# Mutations in a nanobody designed against UPF0102 protein E6G52_00030

The target was UPF0102 protein E6G52_00030 from Actinomycetota.

Target sequence: MAPHGARASLGRAGEDAAAALYARRGFRIVARNWRCALGELDLIVEREGTFIFCEVKARRGDGFGGGYEAVTARKQRKLRQLAEVFVATVPVPHGNLRFDVASVHVGTSGTSVELFEDAF

Starting nanobody, numbered sequentially along the chain: QLQLVESGGGLVQPGGSLRLSCEASGFTIGTYPNGWYRQAPGKQRELVAFIGSSGYIVYADSVKGRFTISRDNAKNTVYLQMNSLRPEDTAIYYCAALRLGRRRIDFYWGKGTPVTVSS

All structures and outcomes below were predicted by computation, and none was verified by experiment.

## G52R

G52, in the nanobody's CDR2, only grazed target E84. With arginine there, the candidate ranked higher than the start and became the working design. R52 formed a salt bridge with E84 and lay against target L38 and Q81, while neighbouring binder S53 gave up its hydrogen bonds to E84. The added charge pairing and packing probably outweighed that loss.

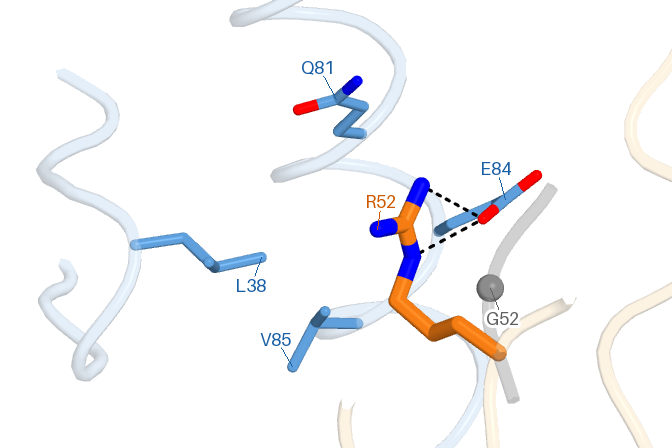
G52R beside target L38, Q81 and E84, with the old side chain in gray, the new in orange and target residues in blue. The close-ups each come from a single predicted structure, whose polar contacts are dashed; a bond that most other predictions lack is treated as absent in the text.

## I105F

I105 in CDR3 rested against target V87, G95, N96 and L97, with a main-chain hydrogen bond to G95. Phenylalanine was expected to enhance affinity, and the mutation was kept. F105 preserved the hydrogen bond and extended its packing to target F51, V92 and H94. The larger ring seemed to fill this mostly nonpolar patch more completely.

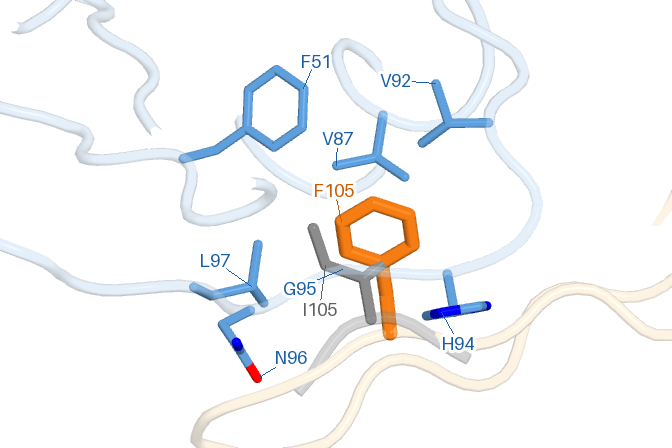
I105F among target F51, V87, V92, H94 and L97.

## F105R and D106G

This candidate replaced binder F105, seated in the nonpolar patch, and D106, which brushed target P93 and H94. It scored far below the working design, and no reliable binding geometry emerged. A charge among nonpolar groups and a more flexible backbone were both plausible liabilities.

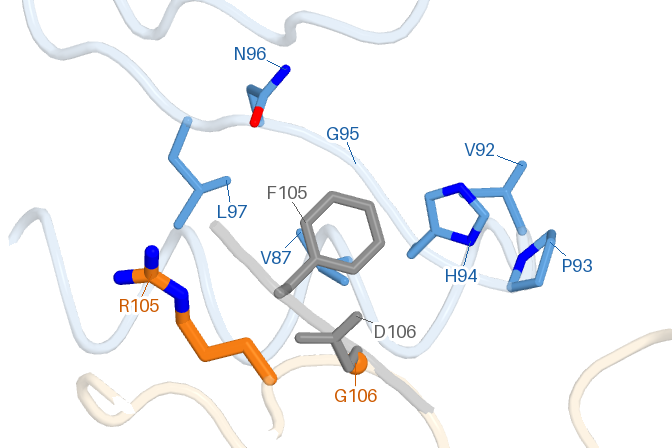
F105R and D106G superimposed on the working design's pose, near target V87, P93 and H94.

## F50I and F107L

Binder F50 in CDR2 covered target A88, while F107 in CDR3 touched target V87 and P93 and bonded to the P93 backbone. Exchanging both rings for aliphatic side chains gave a much lower ranking. The nanobody could not be placed with confidence. Reduced nonpolar coverage may have been responsible, at either position or both.

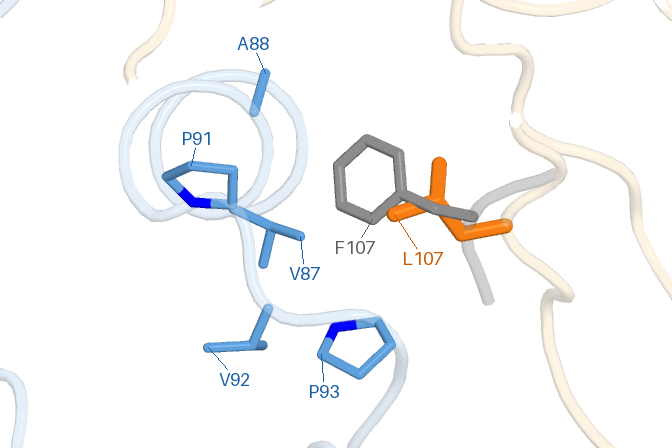
F107L overlaid on the working design's pose, beside target V87, A88 and P93.

## R104N

R104 in CDR3 made only glancing contact with target G95, N96 and L97. Asparagine left the ranking essentially unchanged and was not adopted. N104 was just as peripheral, suggesting that neither side chain contributed much to recognition.

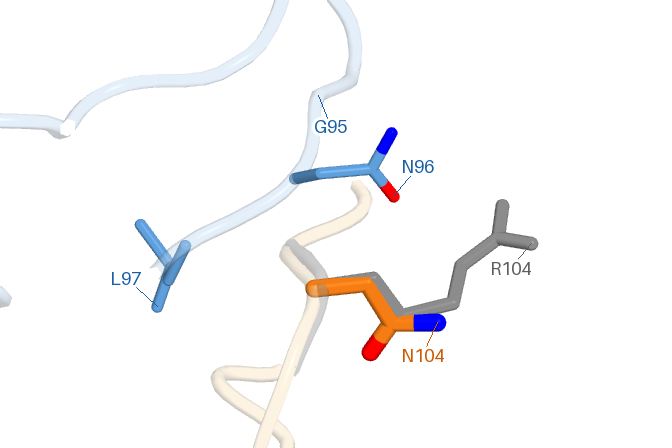
R104N alongside target G95, N96 and L97.

## R103E and F107I

In CDR3, R103 paired its backbone with target L97 and its charge with target D118, while F107 lay over target V87 and P93. The double mutant was expected to be a far weaker binder. Its placement was uncertain, but glutamate might have repelled D118, and isoleucine might have covered less surface than the ring.

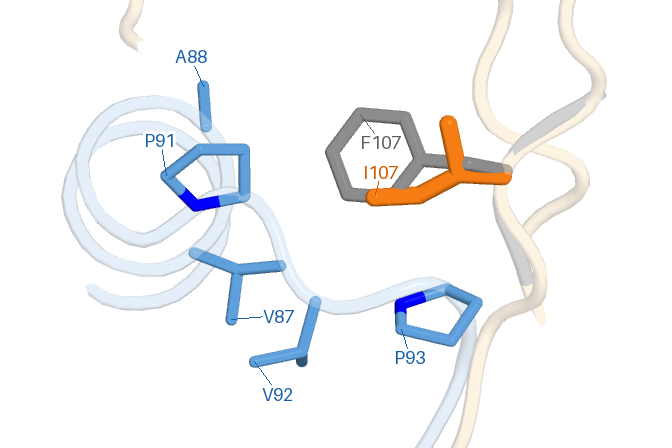
F107I superimposed on the working design's pose, near target V87, V92 and P93.

## F105I and D106P

Binder F105, which reached from target F51 to L97, reverted to isoleucine, and the lightly engaged binder D106 became proline. The candidate ranked far lower and yielded no dependable pose. Besides the loss of the ring, proline may have distorted the stretch of CDR3 that paired with the target backbone.

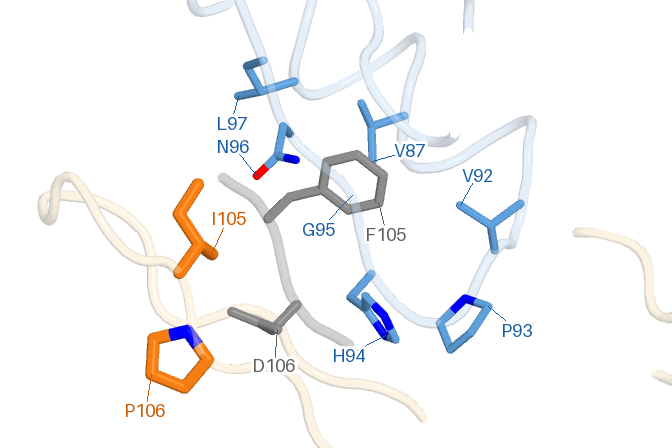
F105I and D106P overlaid on the working design's pose, beside target V87, P93 and G95.

## R103S and R104G

These mutations removed adjacent binder arginines: R103, the partner of target L97 and D118, and R104, which hardly met the target. Together they were expected to reduce affinity sharply. No trustworthy complex was obtained. Greater loop flexibility, perhaps compounded by the lost charges, was one possible cause.

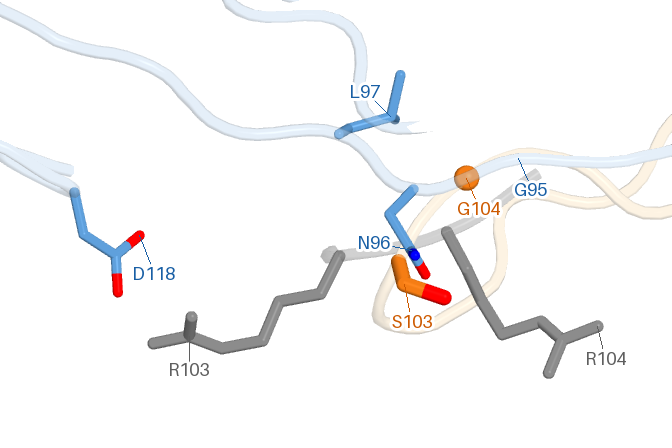
R103S and R104G placed on the working design's pose, near target N96, L97 and D118.

## R103Y

Here tyrosine replaced binder R103, with its backbone bond to target L97 and salt bridge to D118, and nothing else changed. The candidate scored far below the working design. Its binding mode was unresolved, so the cost of losing the salt bridge could not be separated from that of accommodating a bulky ring.

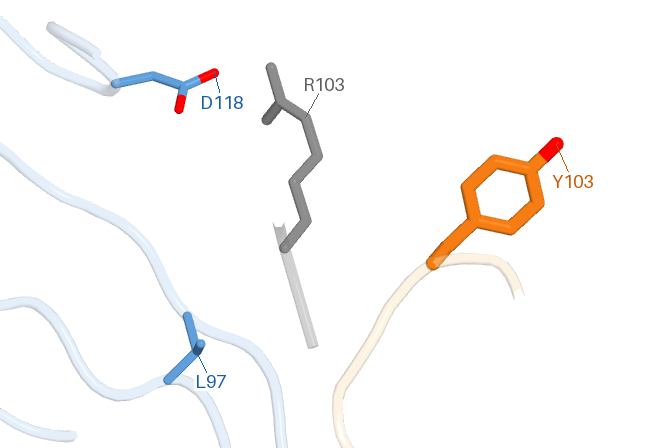
R103Y superimposed on the working design's pose, beside target L97 and D118.

## F105R

Binder F105, surrounded by target F51, V87, V92, H94, G95 and L97, now became arginine on its own. This candidate ranked lower. R105 retained much of the packing and added hydrogen bonds to the backbones of target G49 and N96, but lost V92 and L97. The new bonds apparently did not repay the cost of a charge in nonpolar surroundings. The steeper fall with D106G suggested that glycine had done additional harm in that earlier pair.

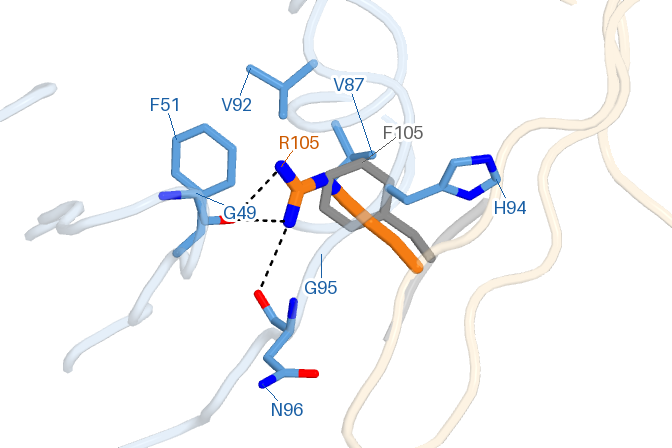
F105R among target G49, F51, V87, H94 and N96.

## L100M and D106S

L100 in CDR3 leaned on target E84 and L97, whereas binder D106 merely skirted target P93 and H94. With methionine and serine, the candidate was expected to be a stronger binder, and both mutations entered the working design. M100 additionally reached target A83 and V87, while S106 remained marginal. The contacts pointed to a closer fit by the longer, flexible methionine, although neither mutation was tested alone.

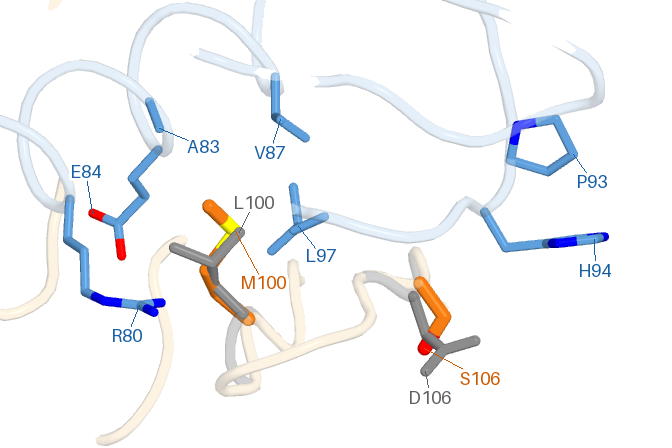
L100M and D106S with target A83, E84, V87, H94 and L97.

## R52A and R103L

Binder R52 and R103 formed salt bridges with target E84 and D118, respectively. Changing them to alanine and leucine produced a candidate that ranked about level with the working design, which was retained. Both bridges vanished, but L103 kept the backbone bond to target L97. Binder S53 regained its hydrogen bonds to E84, and binder Y56 bonded to the backbone of target A37. These gains may have compensated, and neither bridge appeared indispensable.

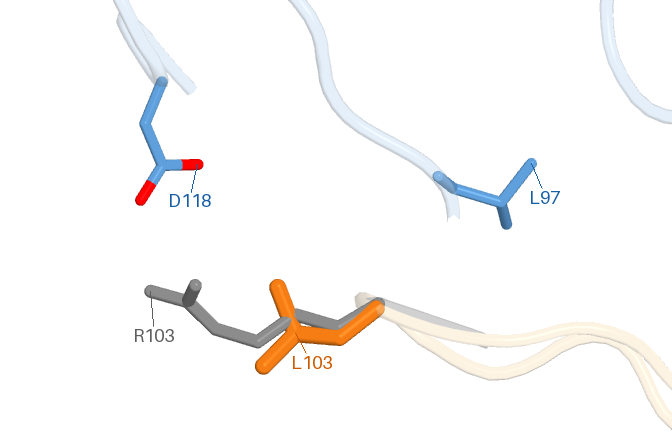
R103L beside target L97 and D118.

## R102H

R102 in CDR3 hydrogen-bonded through its backbone to target R80, with their positive charges close together. Histidine was expected to leave affinity much the same and was not carried forward. H102 added packing and a side-chain hydrogen bond to R80, while framework Y37 lost its packing against target A88. The contacts did not clearly explain why easing the repulsion brought no benefit.

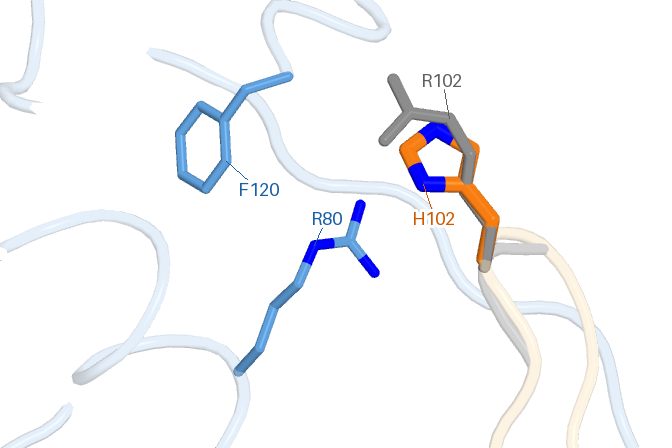
R102H near target R80 and F120.

## F105V

Valine replaced binder F105, whose ring spanned the patch around target F51, V87 and V92. Predicted affinity fell steeply. V105 kept the backbone bond to target G95 but packed only against G95 and L97. It was probably too short to occupy the rest of the patch.

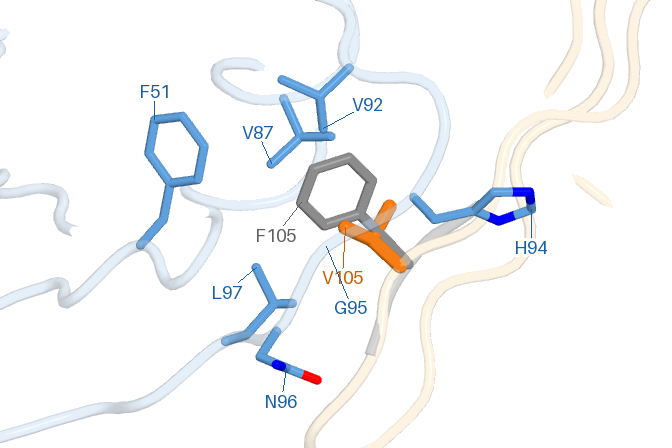
F105V among target F51, V87, V92, G95 and L97.

## F107P

Binder F107, which touched target V87 and P93 and bonded to the P93 backbone, became proline. The candidate scored far lower. P107 retained only the packing against P93, and the pose shifted, with binder L98 leaving target V87 and binder M100 leaving target A83 and L97. Proline lacks both an aromatic ring and a backbone amide hydrogen, and either deficit could have unsettled the loop.

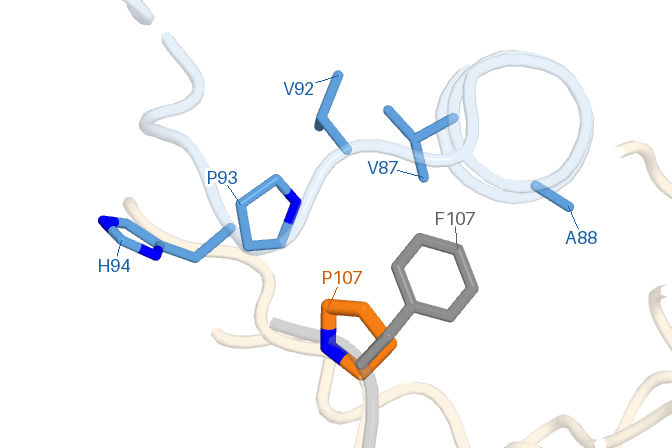
F107P beside target V87, V92 and P93.

## R52S and F105I

Serine replaced binder R52, which engaged target Q81 and E84, and isoleucine replaced binder F105 in the nonpolar patch. A much weaker binder was expected. S52 scarcely reached E84, although binder S53 again hydrogen-bonded to it, and I105 packed only against target V87 and L97. Earlier results made the missing ring a likely contributor, but the two effects were not separated here.

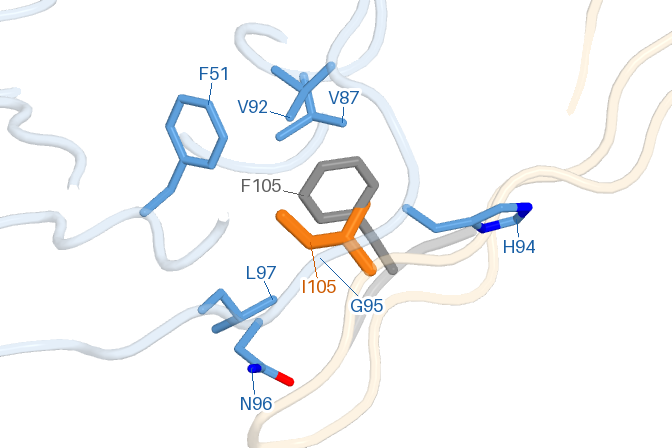
F105I among target F51, V87, V92 and L97.

## The final design and the target's preferences

The best design carried G52R, L100M, I105F and D106S. It ranked far higher than the start, and its interface was predicted with confidence.

Final sequence: QLQLVESGGGLVQPGGSLRLSCEASGFTIGTYPNGWYRQAPGKQRELVAFIRSSGYIVYADSVKGRFTISRDNAKNTVYLQMNSLRPEDTAIYYCAALRMGRRRFSFYWGKGTPVTVSS

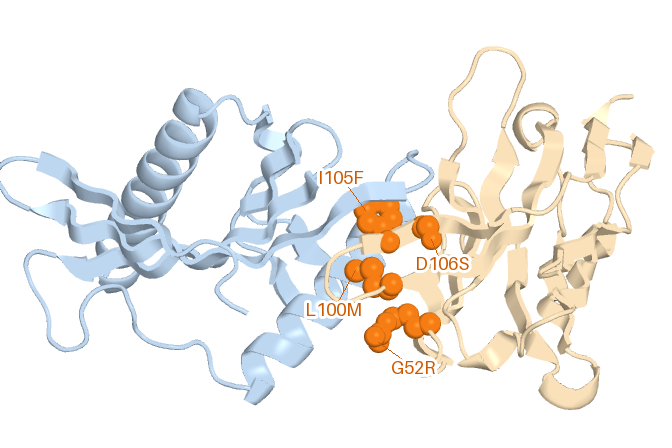
The final complex, with the target in pale blue, the binder in pale orange and side chains that differ from the start as orange spheres.

The predictions favored a CDR3 that paired its backbone, at positions 103, 105 and 107, with target L97, G95 and P93 while gathering nonpolar side chains around target V87. The clearest preference was for phenylalanine at binder position 105, where isoleucine, valine and arginine all ranked lower. Every candidate lacking binder F107 also ranked far lower, although only proline was tried alone. Binder L98 and M100 completed this cluster, with methionine favored in combination with S106.

Outside CDR3, binder Y37 and F50 met target A88, and binder Y56 covered target A37 and L38, but these positions were little explored. Target E84 appeared to suit a polar partner, either the charge of binder R52 or hydrogen bonds from binder S53. Binder positions 102 and 104 tolerated histidine and asparagine, respectively. Position 103 was less forgiving: arginine served, as did leucine alongside R52A, whereas tyrosine and the pairs containing glutamate or serine ranked far lower.

Overall, the predictions argued against shrinking the CDR3 aromatics, putting charge into the nonpolar patch, or introducing glycine or proline along the segment that paired with the target backbone.